Side-chain substitutions in a minibinder against a divalent cation tolerance protein

The target was a divalent cation tolerance protein, with the sequence: MFSAVYVIARDMEEAGRIARYLVEERLIACANLFVVSSVYRWEGNIEEGSEVAMICKTRTELVPAAIRRIKELHSYEIPCITSWRIADGHGPYLEWVGKETGRQ

The site considered here included the target's helical residues Glu13, Glu14, Arg17 and Tyr21, a second helical stretch from Arg68 to Leu73, and the loop residues Arg10, Asp11, His74, Ser75 and Glu77.

The starting design was a minibinder of 91 residues: GDAEERERRRNERIERRLRAALERALPDVDVEIDVTDEYAEVALLVPEGDGVRRLRFGFSARAFDRDEERALERAVAKARRAVERRRAAAQ

This is the structural model for those sequences.
Amino acid sequence: MFSAVYVIARDMEEAGRIARYLVEERLIACANLFVVSSVYRWEGNIEEGSEVAMICKTRTELVPAAIRRIKELHSYEIPCITSWRIADGHGPYLEWVGKETGRQ
Amino acid sequence: GDAEERERRRNERIERRLRAALERALPDVDVEIDVTDEYAEVALLVPEGDGVRRLRFGFSARAFDRDEERALERAVAKARRAVERRRAAAQ
């Protein structure tokens, strides 16, 4: 049905660029972008830093294609890209997500 | 200033090297490149039927500072895979 795609980008410039292309290609209907503090282990060390999270909304059937395009657009070698099923939502909003994604 | 001029020359070098590598690997594809201090953005204009499909890619420009040869190899590999996938899907 519908899914959110969660992506971590380096900064707002990258997140905005990825979101714009995904919307233009109708792979997502929209994305919410917000600054986060990231904490993670990398090569034996605990790293901390500021990044930008993206919550993209799309049809579940488009998630594989969206993930592939995000990987192509992303500057990281191993970007955080995960997806979550939207269990429920405001009907007219979800209908709009369906209308703004996929073939015209 | 001197720092801005160094970054400009560095960005121009990345564009030149990246264009050469992509054009060599994909000779039938026109390439558009825009490099900033942090990012290298690439669009490949791939012939498809009687038109052109624009494929866009992003790369870390800082990766070129750390290891230019590896960054070029990765960029070419990413671009080549995507073009091959799209051509296979169009058949």

All structures and changes in binding were predicted by computation, and none was confirmed by measurement. Each mutant was made from the best design so far, called the parent, and compared with it.

The first mutant, with leucine in place of Phe57, was predicted to outperform the starting design by far. The starting design could not be placed reliably on the target, whereas the mutant could, with Leu57, on the binder's third strand, lying against the target's Glu72. A smaller hydrophobic side chain may have let the strand settle where an aromatic ring would not fit. This mutant became the parent.

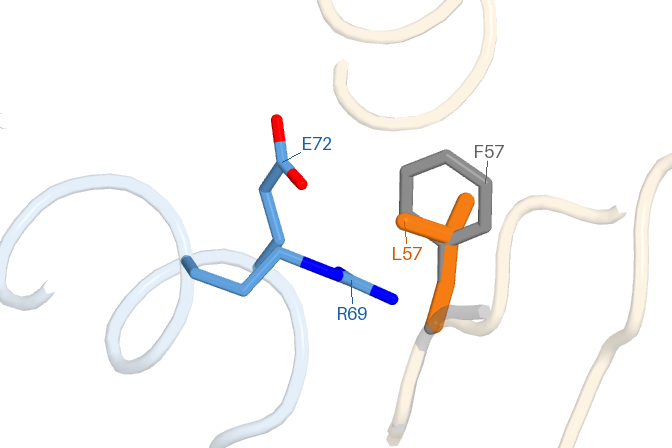
Leucine (orange) in place of Phe57 (gray), with the target's Arg69 and Glu72 (blue). Only one of the repeated predictions is pictured each time, with dashes for its possible hydrogen bonds; the description keeps to bonds found in a majority of the models.

Carrying phenylalanine in place of Tyr39 and alanine in place of Arg86, the binder was greatly impaired in predicted binding. On the second strand, Phe39 kept most of the tyrosine's packing but, lacking a hydroxyl, lost the hydrogen bond to the target's Asp11. On the third helix, Ala86 removed a positive charge from near the target's Arg69 but gave up a salt bridge to its Glu72. Either lost bond could have mattered, and the parent was kept.

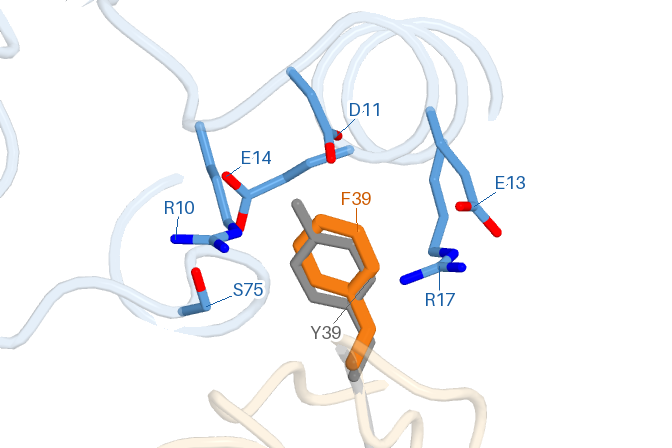
Phenylalanine in place of Tyr39, with the target's Arg10, Asp11, Glu13, Glu14, Arg17 and Ser75.

When proline was modelled in place of Arg56, the mutant came out far ahead of the parent. Both residues, on the third strand, rested against the target's Tyr21 and made a backbone hydrogen bond to its Arg69, so the contacts did not explain the gain. Proline restricts backbone rotation and may have held the strand in a shape suited to binding. The mutation was carried forward.

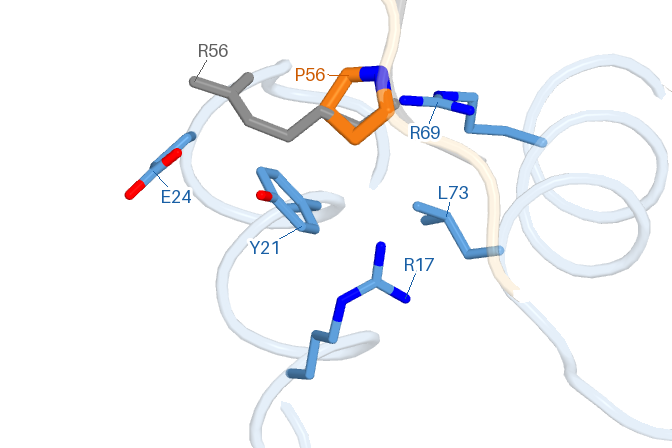
Proline in place of Arg56, near the target's Arg17, Tyr21 and Arg69.

Together, aspartate in place of Tyr39 and glutamate in place of Pro56 greatly weakened the computed interaction, and no dependable model of the complex emerged. Aspartate probably brought negative charge to a patch already made acidic by the target's Asp11, Glu13 and Glu14, while glutamate removed the rigid ring beside its Tyr21. The two effects could not be separated, and neither mutation was kept.

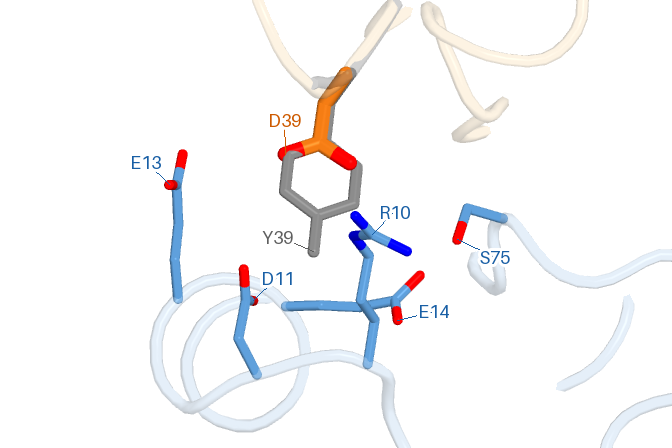
Aspartate in place of Tyr39, laid onto the parent's pose, with the target's Asp11, Glu13 and Glu14.

With methionine in place of Leu55 and phenylalanine in place of Ser60, both on the third strand, predicted affinity sank far below the parent's. Like leucine, Met55 only grazed the target's Arg69 and Glu72. Ser60 had brushed the target's Ser75, whereas Phe60 lay against its Arg10. Elsewhere, the binder's Ala82 lost contact with the target's Glu72, suggesting that the pair had shifted the fit. Both mutations were dropped.

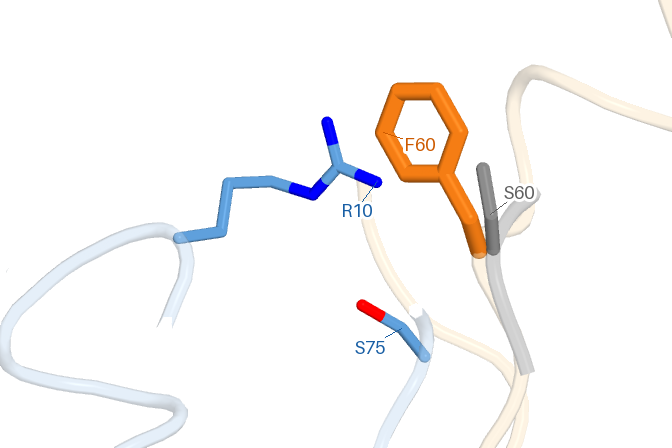
Phenylalanine in place of Ser60, with the target's Arg10 and Ser75.

A mutant with arginine in place of Tyr39 and aspartate in place of Glu41 was predicted to underperform the parent by a wide margin. Arg39 formed salt bridges with the target's Asp11 and Glu13 but no longer covered its Arg10 and Ser75. Asp41, also on the second strand, preserved glutamate's salt bridge to the target's Arg17. Elsewhere, the binder's Glu38 met the target's Arg10, and the binder's Arg86 paired with the target's Glu72 while nearing its Arg69. The added charge pairs may not have repaid the loss of the ring or the shortening at position 41, and the parent stood.

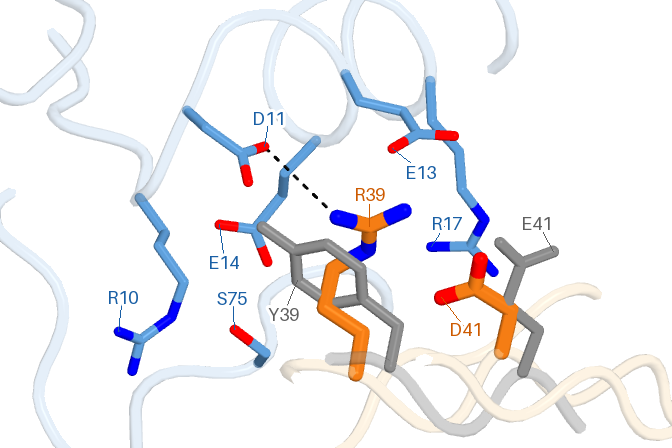
Arginine in place of Tyr39 and aspartate in place of Glu41, with the target's Asp11, Glu13 and Arg17.

Carrying phenylalanine in place of Tyr39 and aspartate in place of Glu41, the binder was much impaired in modelled binding. Phe39 touched the target's Glu14, Arg17 and Ser75 but had left its Arg10, Asp11 and Glu13, while Asp41 again paired with the target's Arg17. The tyrosine hydroxyl may have anchored the ring, although a cost from aspartate could not be excluded. The mutant was set aside.

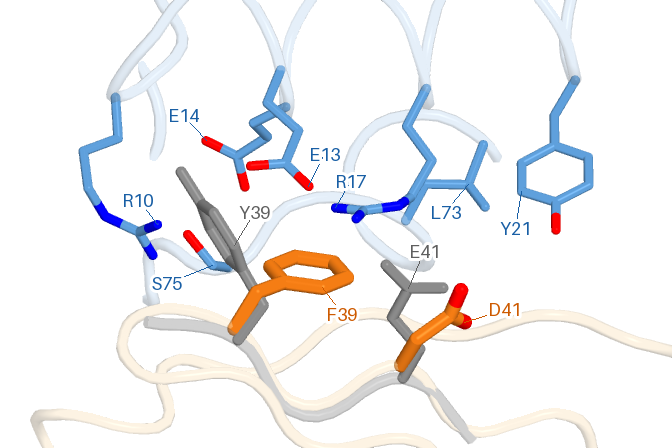
Phenylalanine in place of Tyr39 and aspartate in place of Glu41, with the target's Glu14, Arg17 and Ser75.

When glutamate was modelled in place of Gly58, the mutant came out far behind the parent. This third-strand glycine had made a hydrogen bond from its backbone to that of the target's Glu72. Glutamate kept the bond and added a salt bridge to the target's Arg17, but it also pressed against the target's Leu73 and like-charged Glu14. Crowding or repulsion may have outweighed the new bridge, and glycine was retained.

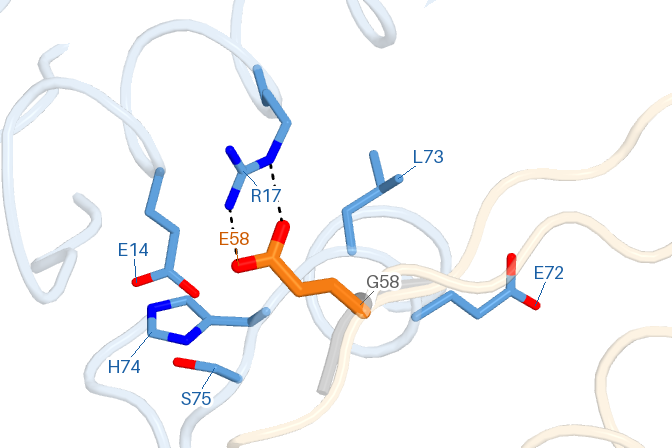
Glutamate in place of Gly58, with the target's Glu14, Arg17, Glu72 and Leu73.

The predicted effect of arginine in place of Leu57 was to weaken the interaction severely. Leu57 had packed against the target's Glu72 and made a backbone hydrogen bond to its Arg17, but the mutant had no well-defined binding position. A long, charged side chain probably suited this spot poorly, despite the acidic residue nearby. Leucine stayed.

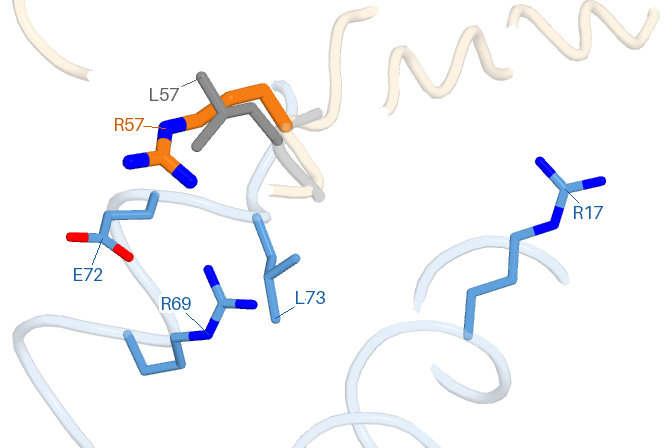
Arginine in place of Leu57, with the target's Arg17, Arg69, Glu72 and Leu73.

With tyrosine in place of Lys78, expected affinity fell far below the parent's. From the third helix, lysine had leaned on the target's Glu72 and hydrogen-bonded to the backbone of its Lys71, Glu72 and His74, where a helix ended. An ammonium group can cap several exposed carbonyls at once, which tyrosine cannot. That may be why the mutant could not be positioned with confidence, and it was not kept.

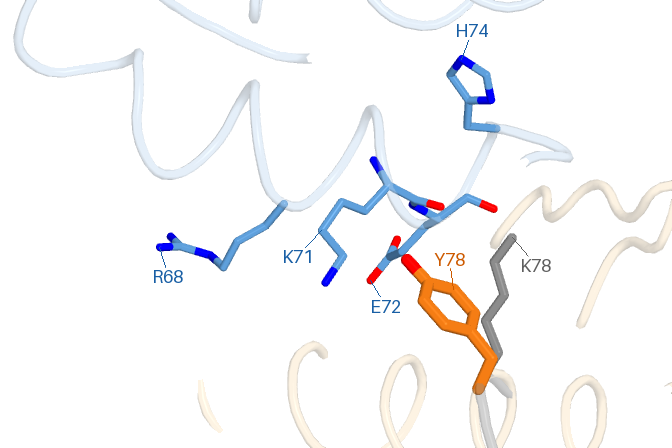
Tyrosine in place of Lys78, laid onto the parent's pose, with the target's Lys71, Glu72 and His74.

A mutant with asparagine in place of Glu41 and tryptophan in place of Arg85 was predicted to outperform the parent. Asn41 stayed against the target's Arg17 without the salt bridge. On the third helix, Trp85 lay against the target's Arg68 as arginine had, but without the like charge. The salt bridge from position 85 to the target's Glu72 was lost, and the binder's Arg86 formed one instead, close to the target's Arg69. Relief of repulsion at position 85 may have helped, but neither mutation was tested alone. Both were carried forward.

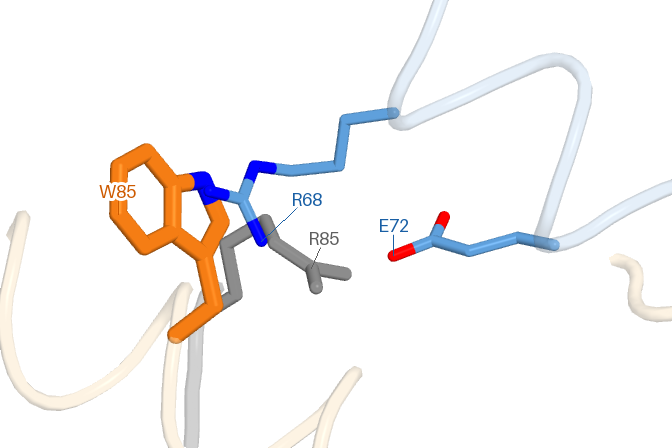
Tryptophan in place of Arg85, with the target's Arg68 and Glu72.

Carrying lysine in place of Leu57, the binder was severely impaired in predicted binding relative to the new parent. Where leucine had rested on the target's Glu72, lysine gave no reliable complex. Taken with phenylalanine and arginine, this suggested a need for a compact hydrophobic residue, and leucine was retained.

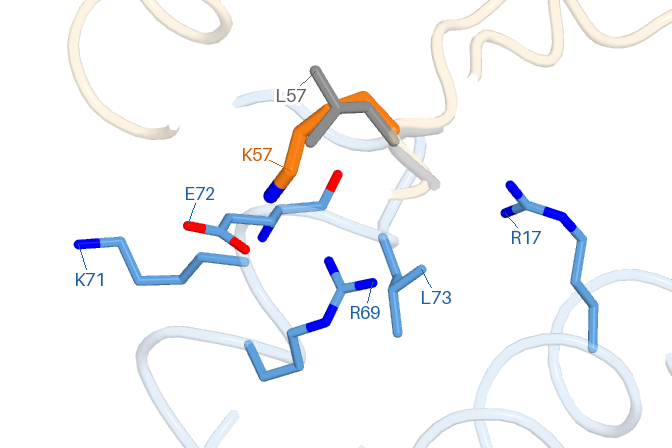
Lysine in place of Leu57, laid onto the parent's pose, with the target's Arg17, Arg69 and Glu72.

When methionine was modelled in place of Gly58, the mutant finished far behind the parent. The backbone bond to the target's Glu72 survived, methionine touched its Glu14, Arg17 and Leu73, and the binder's Asn41 gained a hydrogen bond to that arginine. Since a neutral side chain had fared poorly, like the acidic one, lack of room seemed the likelier common cause. Glycine stayed.

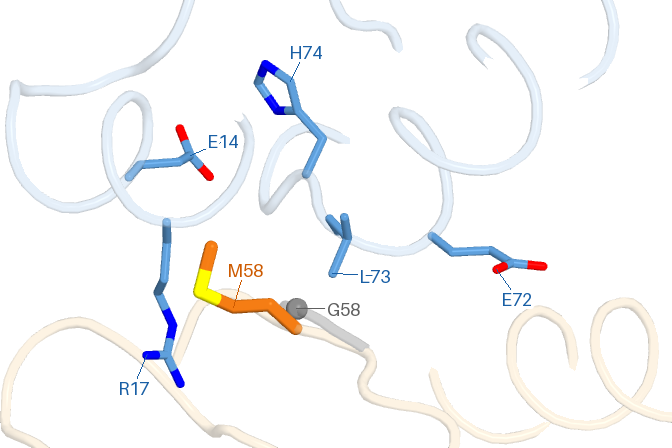
Methionine in place of Gly58, with the target's Glu14, Arg17, Glu72 and Leu73.

Glutamate in place of the binder's Arg70 left the computed interaction about the same. Neither residue at this third-helix position made lasting contact with the target, which probably explained why reversing the charge mattered so little. The parent was kept.

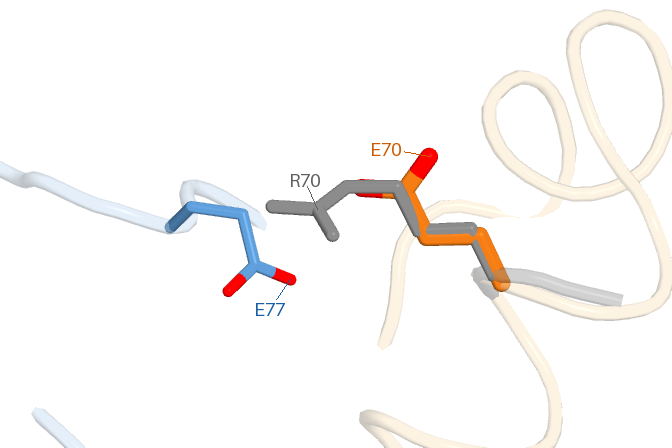
Glutamate in place of Arg70, with the target's Glu77.

With lysine in place of the binder's Arg74, predicted affinity stayed roughly level with the parent's. Both residues reached from the third helix to pack against the target's Glu77 and form a salt bridge, so either positive side chain appeared to serve. Arginine remained.

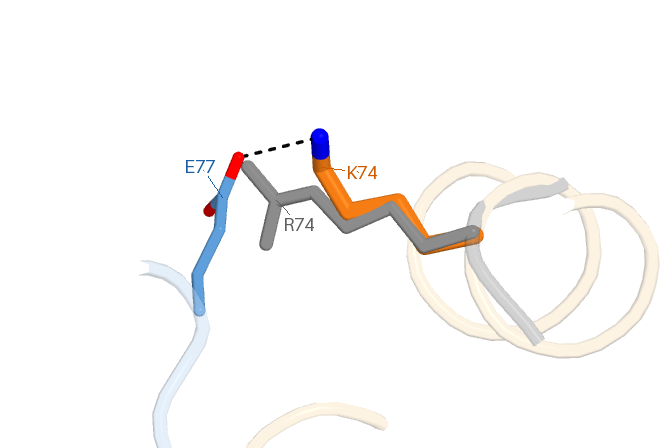
Lysine in place of Arg74, with the target's Glu77.

A mutant with phenylalanine in place of Tyr39 and aspartate in place of Asn41 was predicted to underperform the parent by far. Asp41 restored a salt bridge to the target's Arg17. Phe39 touched the target's Arg10 instead of its Glu13 and lost the hydrogen bond to its Asp11. The missing hydroxyl was again a plausible cause, though not an isolated one, and the mutant was dropped.

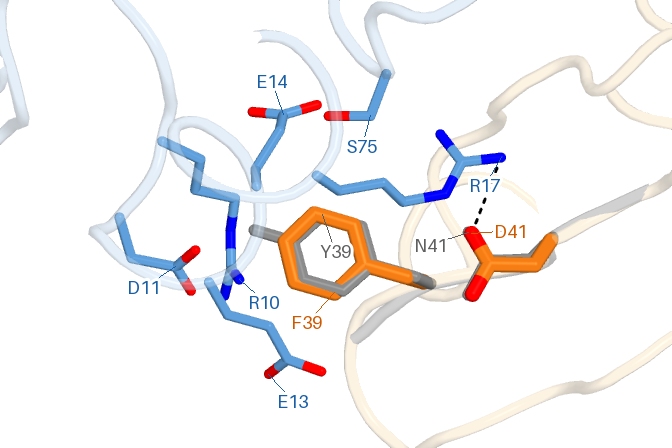
Phenylalanine in place of Tyr39 and aspartate in place of Asn41, with the target's Arg10, Asp11, Glu13 and Arg17.

The best design overall carried Asn41, Pro56, Leu57 and Trp85, and was predicted to bind far better than the start, with a confidently modelled interface. Its sequence was: GDAEERERRRNERIERRLRAALERALPDVDVEIDVTDEYANVALLVPEGDGVRRLPLGFSARAFDRDEERALERAVAKARRAVEWRRAAAQ

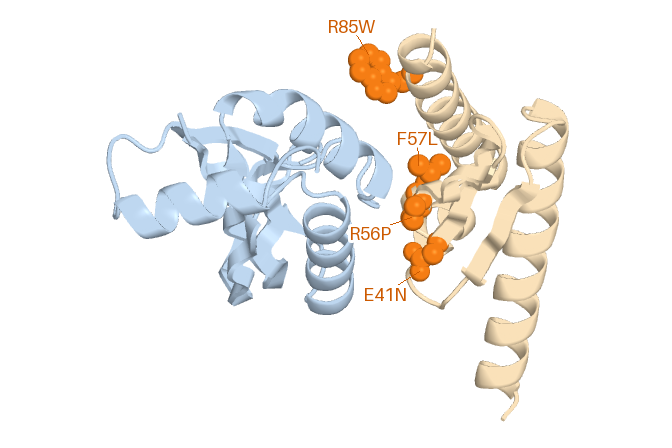
The final complex, with the target in pale blue, the binder in pale orange and the side chains that differ from the start as orange spheres.

The predictions favored a third strand with rigid proline at 56 against the target's Tyr21, compact hydrophobic leucine at 57, and glycine at 58 bonded to the target's backbone. On the second strand they favored tyrosine at 39, with its hydrogen bond to the target's Asp11, although it was never changed alone. On the third helix they favored lysine at 78 to cap the target's helix, and accepted arginine or lysine at 74 opposite its Glu77. Tryptophan at 85 with asparagine at 41 was favored as a pair, with the binder's Arg86 bridging to the target's Glu72. The changes to avoid were phenylalanine or a positive charge at 57, a long side chain at 58, an aromatic ring at 78 and probably any loss of Tyr39, even where the replacement offered new contacts.